How does a small protein hold on to a surface that is both oily and charged? The site here, on a TonB C-terminal domain-containing protein from Acidithiobacillus, mixes leucine, isoleucine and proline with positively charged arginines. A binder has to cover the nonpolar side chains without leaving nearby polar groups stranded from water and partners. The structures, and every gain, loss or lack of change described, are estimates from computation, not measurements.

Target sequence: MPPAPVTPPPPTPAPAPPAPVYSGIGAYGSGARSQVKRNLRISAIIKRLHLHGTVVVSFRVSPGGGKAFTVRVVGGTSNPLIRRAALRALSATAFPAYTSTMPNKALTFTVPIEIS

Starting binder, a 77-residue minibinder: DDGELRVKQSARRAGGRVTMNISLSKNVSMTLDAKEGSKADVAKQRRRAEAKAKSLSPEMREDLMELQEAFADMVMQ

Predicted starting complex, target first:
């Protein structure tokens, strides 16, 4: 009996590339919070009444930086003057581009903004 | 006395509406009310606040318009 021809096995698929390892997201978020705080403008009524509070905001930033989008208040004080101050500070902030170690997609950040 | 600036405010959400009670002094107050998400209601309340502001001292006017803007943010949030 002649030996059966050996059919070569199908090519083994190349191993999947390793998943990307991202870094710098936490530092960017801390910097973003600081930038928003630097843009706080405390209104006369807030100062006069010695109002204080924390607003927790959620927002997205594109890899190229710029203005935040998909902005929402997700926690903190219900005081509308304090909430407005935080949101105005956020809208006045232009964020830097992501670093090369960060994902190339819009990310969501949740940061507390303290007014006092 | 009725010219003394004594700002108080309270705001609540209930039944799909936002309500803000504003007292600028013992004799000067108003209530803002709007359906959540309604730009038309916000515009109506802004016109009411602007009309009231014309009769107010500069300090009360400034505070009233600040509160109206905070109200609008609550409604549109």

Each round makes one or more swaps in the current lead, the best design so far, and is compared with it.

## Round 1: positions 5 and 67

What happens when the binder takes L to F at position 5 and L to T at position 67? L5, in a loop, rests against target R48. L67, in helix 2, touches target I45 and L81.

Result: The pair ranks worse and is dropped, and no reliable binding pose emerges. Small, polar threonine may cover the nonpolar patch poorly, but the phenylalanine could also be responsible.

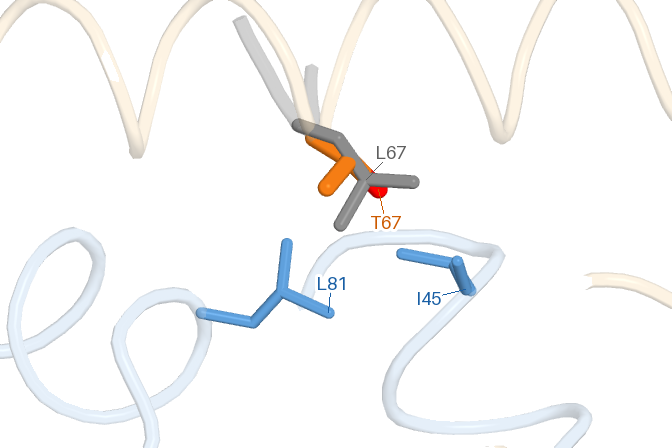
L to T at position 67 beside target I45 and L81, with the old side chain gray, the new one orange and target residues blue. Dashes in these pictures mark polar contacts in a single prediction; the text counts only contacts that most of the models share.

## Round 2: positions 5, 9 and 77

How does the binder fare with L to M at position 5, Q to R at position 9 and Q to I at position 77? L5 touches target R48, Q9 in strand 1 meets target P80, and the loop residue Q77 meets target V73.

Result: This variant is predicted to bind more weakly and is set aside. Its placement is uncertain. An extra positive charge may suit an arginine-rich site badly, though no swap is tested alone here.

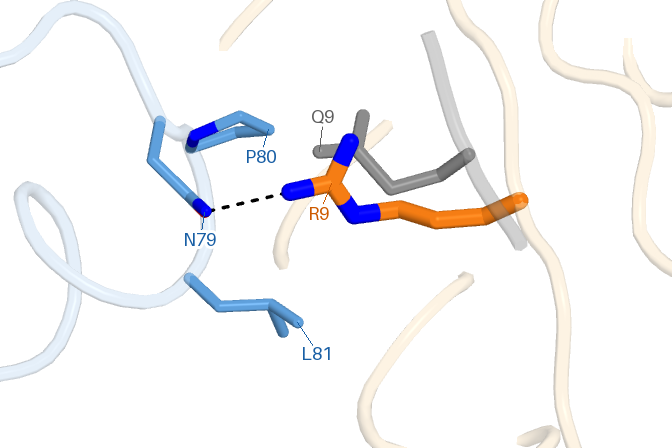
Q to R at position 9, with target N79, P80 and L81.

## Round 3: positions 67 and 70

What about L to M at position 67 with A to F at position 70? Both sit in binder helix 2, L67 against target I45 and L81, and A70 against target P80 and R84.

Result: Together they are expected to hurt, so the starting design stays. The model finds no convincing fit. One possibility is that phenylalanine crowds a space sized for alanine.

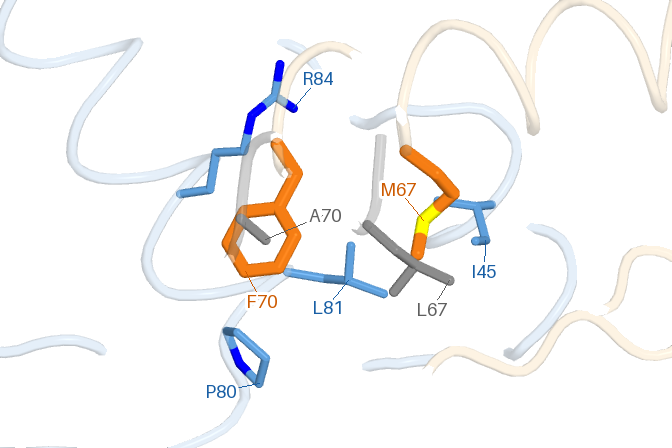
A to F at position 70 and L to M at position 67, with target I45, P80, L81 and R84.

## Round 4: position 68

Does Q to F at position 68 matter? Binder Q68 lies in helix 2 and has no lasting contact with the target.

Result: The swap is predicted to be neutral and is not kept. F68 makes no steady contact either. Binder E66 loses its hydrogen bond to target S43, and binder E69 its salt bridge to target R84, which suggests that neither bond is decisive.

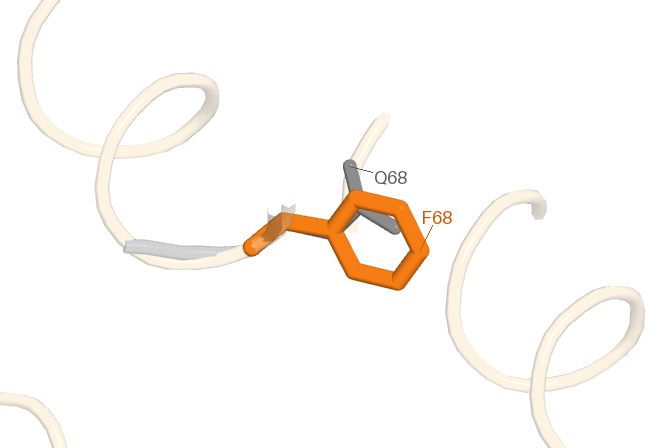
Q to F at position 68, with no target residue near enough to draw.

## Round 5: position 9

What does Q to Y at position 9 do? The binder's glutamine touches only target P80.

Result: The variant is predicted to bind more tightly and becomes the current lead. Y9 keeps the contact with P80, reaches target L81 and hydrogen-bonds to target N79. Tyrosine probably suits this spot because its ring covers nonpolar surface while it can also partner a polar neighbor.

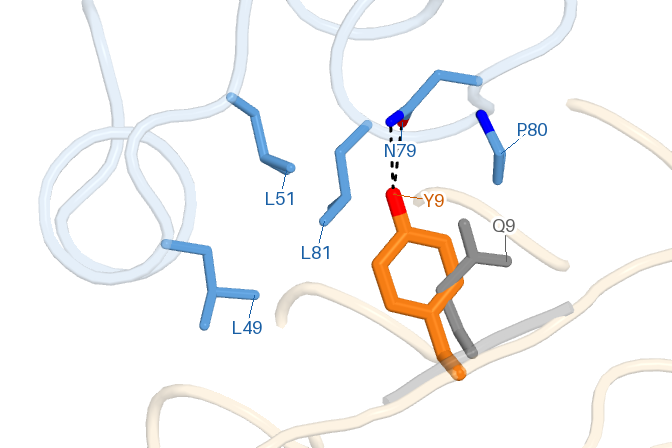
Q to Y at position 9, with target L49, L51, N79, P80 and L81.

## Round 6: positions 11, 59 and 69

What follows from A to S at position 11 and E to Q at positions 59 and 69? Binder A11, in strand 1, grazes target P80. In helix 2, E59 has no steady partner, while E69 lies against target R84 and forms a salt bridge with it.

Result: The set ranks better, and all three swaps carry forward. S11 still only grazes P80, Q59 now leans on target R48, and Q69 stays against R84 with a hydrogen bond replacing the salt bridge. Neutral amides appear to be acceptable partners for these arginines, although the credit cannot be divided.

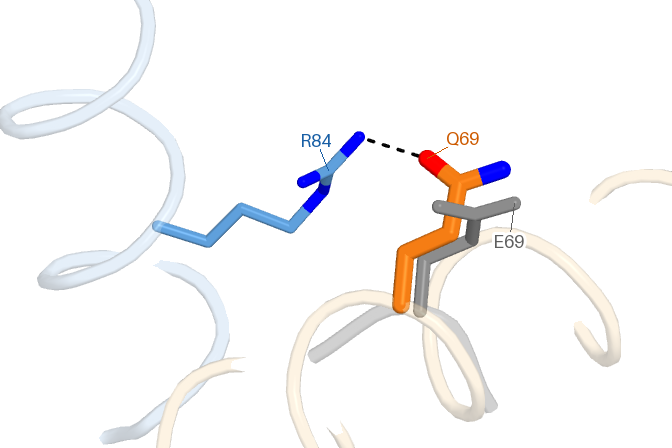
E to Q at position 69, with target R84.

## Round 7: positions 63 and 73

How do D to Q at position 63 and D to S at position 73 compare with the current lead? In binder helix 2, D63 touches target I45 and forms a salt bridge with target R48, while D73 just brushes target R84.

Result: These swaps are predicted to destabilize the complex greatly and are discarded. No trustworthy pose remains. Losing the charge pair with R48 is a plausible cause, but two acids disappear at once.

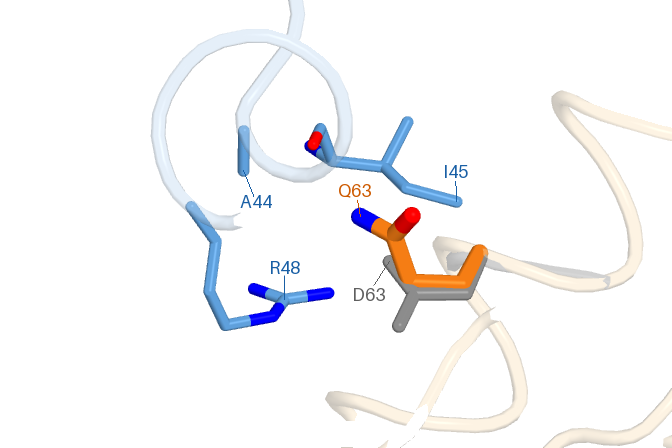
D to Q at position 63, with the variant laid onto the earlier design's pose beside target A44, I45 and R48.

## Round 8: positions 20 and 63

What if the swaps are M to Y at position 20 and D to L at position 63? Binder M20, in strand 2, rests on target P80, and D63 contacts target I45 and R48.

Result: The variant ranks far worse and is not kept. It cannot be placed with confidence. Leucine, like glutamine, offers R48 no negative charge, so both rounds point toward a need for the acid, though each includes a second swap.

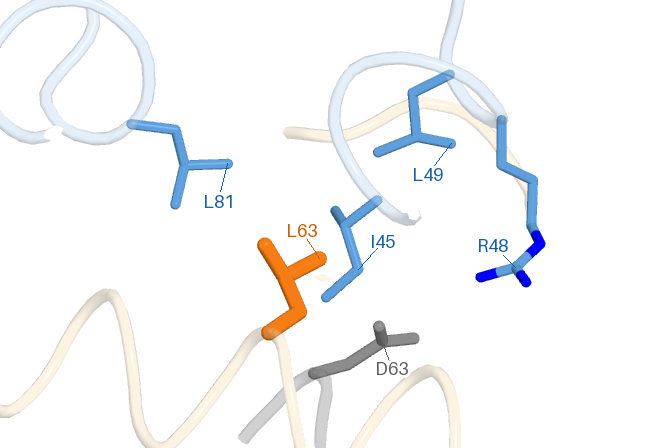
D to L at position 63, with target I45, R48, L49 and L81.

## Round 9: position 77

What does Q to I at position 77 do by itself? Q77, the binder's last residue, touches target V73.

Result: It is predicted to be beneficial and joins the current lead. I77 settles against target L87 instead of V73, and pairing two nonpolar side chains likely explains the gain. The same swap appeared in round 2, a reminder that a losing combination can contain a useful change.

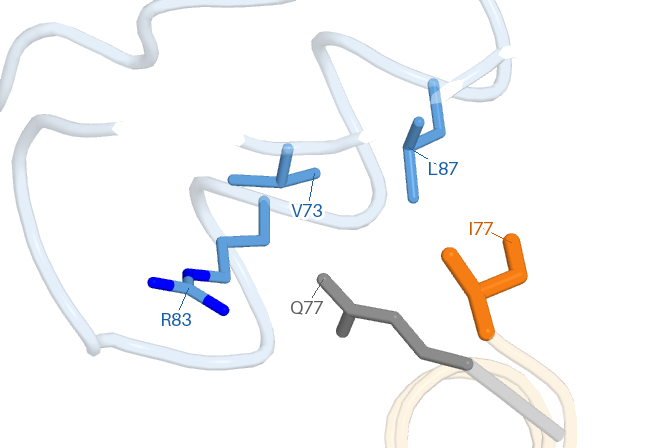
Q to I at position 77, with target V73, R83 and L87.

## Round 10: positions 5 and 44

What comes of L to E at position 5 and K to A at position 44? In the current lead, binder L5 no longer has a steady target contact, and binder K44, in helix 1, has none either.

Result: The pair is predicted to stabilize the complex, and both swaps are kept. Neither new residue holds on to the target, though binder E66 gains packing against target R84. Direct contacts explain little here. Both swaps make the binder more negative, which may suit a positive site.

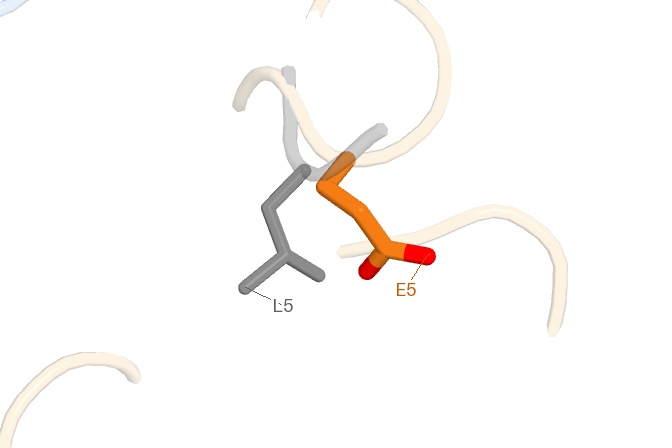
L to E at position 5, with no target residue close enough to show.

## Round 11: positions 52 and 68

How does the design respond to K to M at position 52 with Q to F at position 68? Neither binder K52, in helix 1, nor Q68 consistently touches the target.

Result: It ranks about the same, and the current lead stands. The new side chains find no steady partners. Binder Q69 loses its hydrogen bond to target R84, apparently at little cost.

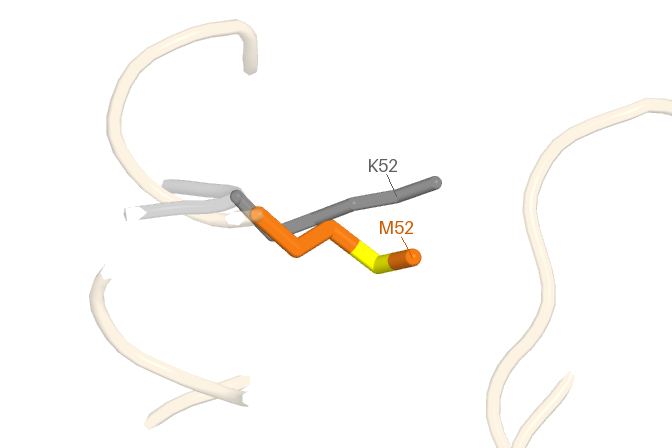
K to M at position 52, with no target residue in drawing range.

## Round 12: position 1

What is the effect of D to N at position 1? The binder's first residue sits in a loop without regular target contact.

Result: No real change in binding is predicted, and D1 stays. N1 is equally unengaged, so this charge seems to matter little.

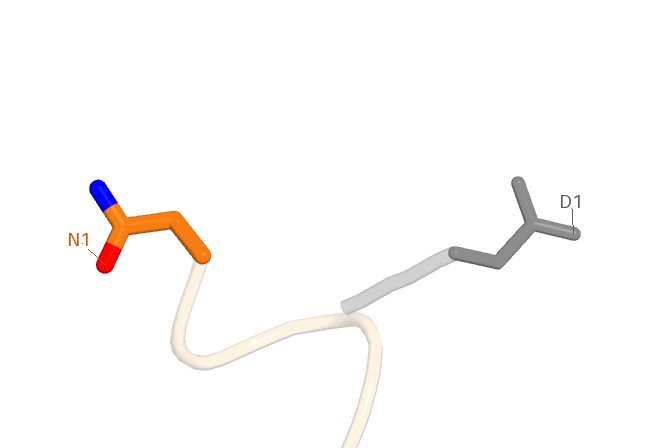
D to N at position 1, with the old binder laid onto the new pose and no target residue near enough to draw.

## Round 13: position 66

What happens with E to K at position 66? Binder E66, in helix 2, lies against target S43, I45 and R84 and forms a salt bridge with R84.

Result: The swap is predicted to be strongly deleterious and is rejected. The pose becomes unreliable. This single change puts a positive charge where an acid paired with arginine, so attraction probably turns into repulsion.

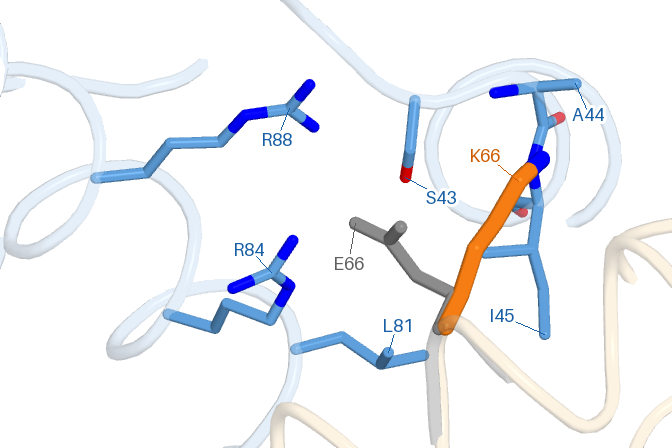
E to K at position 66, with the variant laid onto the earlier design's pose beside target S43, A44, I45, L81, R84 and R88.

## Round 14: position 68

How does Q to F at position 68 fare alone in the current lead? Binder Q68 still lacks a steady target partner.

Result: It is expected neither to help nor to hurt, and is left out. F68 stays off the target, and binder Q69 again loses its hydrogen bond to target R84. A large nonpolar ring seems to add little when it has nothing to cover.

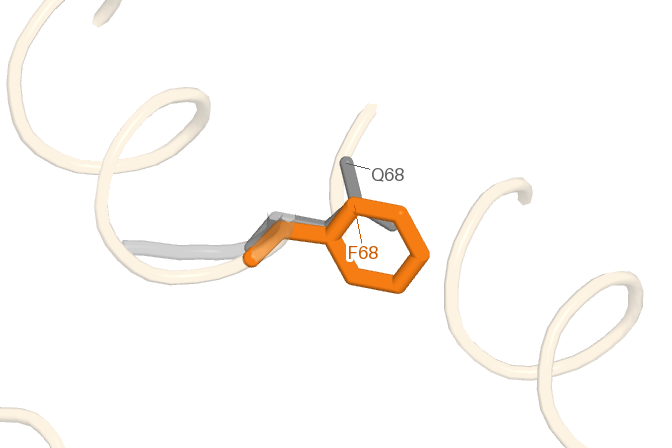
Q to F at position 68, where no target residue is close enough to appear.

## Round 15: positions 6, 67 and 70

What do R to Q at position 6, L to Y at position 67 and A to S at position 70 do together? The binder loop residue R6 touches target L49. L67 covers target I45 and L81, and A70 meets target P80, L81 and R84.

Result: Much weaker binding is predicted, and none of the swaps is kept. The model settles on no dependable pose. Added bulk and hydroxyl groups may disturb the nonpolar center, but the loss of R6 could also contribute.

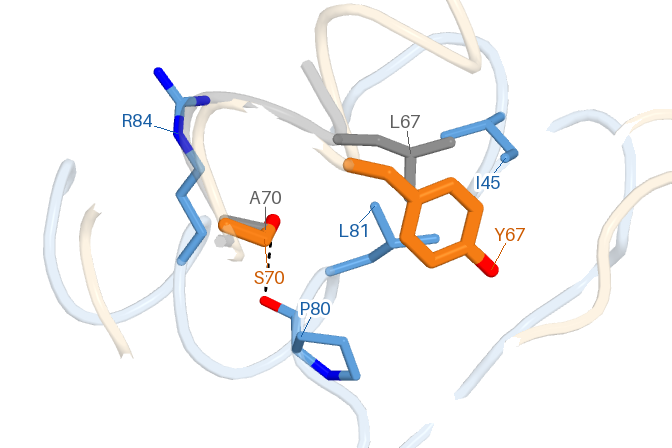
A to S at position 70 and L to Y at position 67, with target I45, P80, L81 and R84.

## Round 16: positions 9 and 73

What about Y to F at position 9 with D to E at position 73? Binder Y9 hydrogen-bonds to target N79 and covers target P80 and L81. Binder D73 now rests against target L87.

Result: The pair ranks far worse and is dropped. F9 keeps P80 and L81 and adds target L51, but loses the bond to N79. E73 leaves L87 for a salt bridge with target R84. Binder E66 loses its packing against target S43 and R84 while gaining a hydrogen bond to S43 and contact with L81, and binder A70 loses L81. The missing hydroxyl, the rearrangement around R84, or both may outweigh the new contacts.

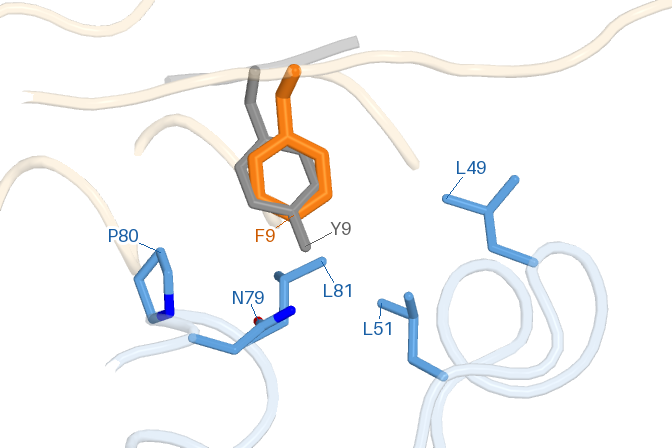
Y to F at position 9, with target L49, L51, N79, P80 and L81.

## Round 17: position 52

What does K to M at position 52 do alone? Binder K52 has no lasting contact with the target.

Result: The predicted effect is neutral, and K52 stays. M52 finds no partner either. Removing a positive charge is thus not always useful, which tempers the charge explanation for round 10.

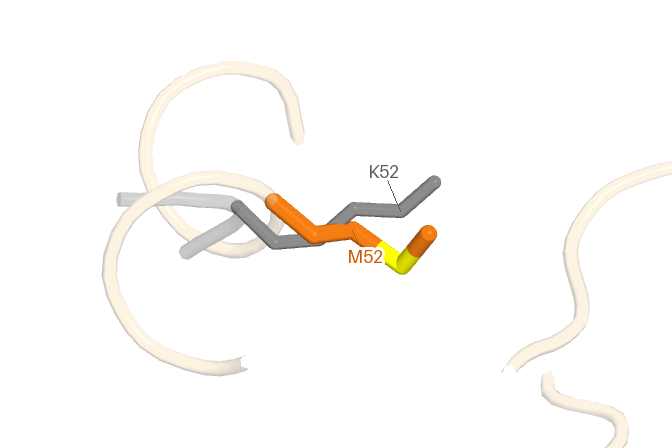
K to M at position 52, with no target residue near enough to show.

## What this target wants

The best design comes from round 10 and ranks far better than the start, with a confidently predicted interface. It carries E5, Y9, S11, A44, Q59, Q69 and I77.

Final binder sequence: DDGEERVKYSSRRAGGRVTMNISLSKNVSMTLDAKEGSKADVAAQRRRAEAKAKSLSPQMREDLMELQQAFADMVMI

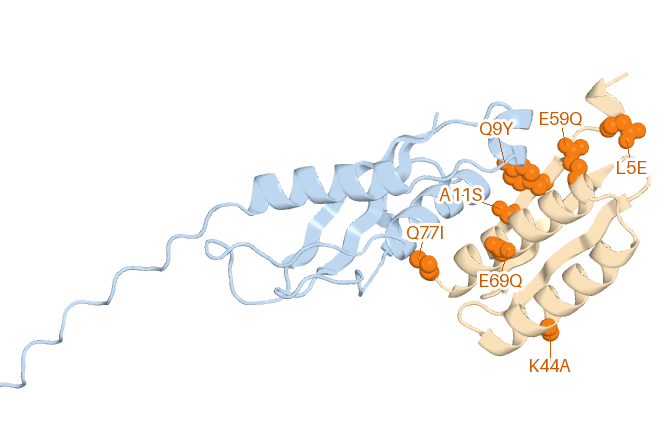
The whole final complex, with the target pale blue, the binder pale orange and side chains that differ from the start as orange spheres.

The predictions favor nonpolar cover over target I45, P80 and L81, supplied by binder V7, M20, L67, A70 and M74. Leucine at 67 and small alanine at 70 look worth keeping, since every variant altering them ranks worse, though always with several swaps at once. Single swaps support tyrosine at binder position 9, which bridges target N79, P80 and L81, and isoleucine at 77, against target L87.

For the target's arginines, the predictions favor acids at binder positions 63 and 66, facing R48 and R84 respectively, with the more direct evidence at 66. Neutral glutamines at 59 and 69 can supply neighboring hydrogen bonds.

They argue against a positive charge at 66 and, less conclusively, against removing the acid at 63, adding bulk or polarity at 67 and 70, or combining phenylalanine at 9 with glutamate at 73. The swaps tried at binder positions 1, 52 and 68, which make no steady target contact, bring no predicted benefit.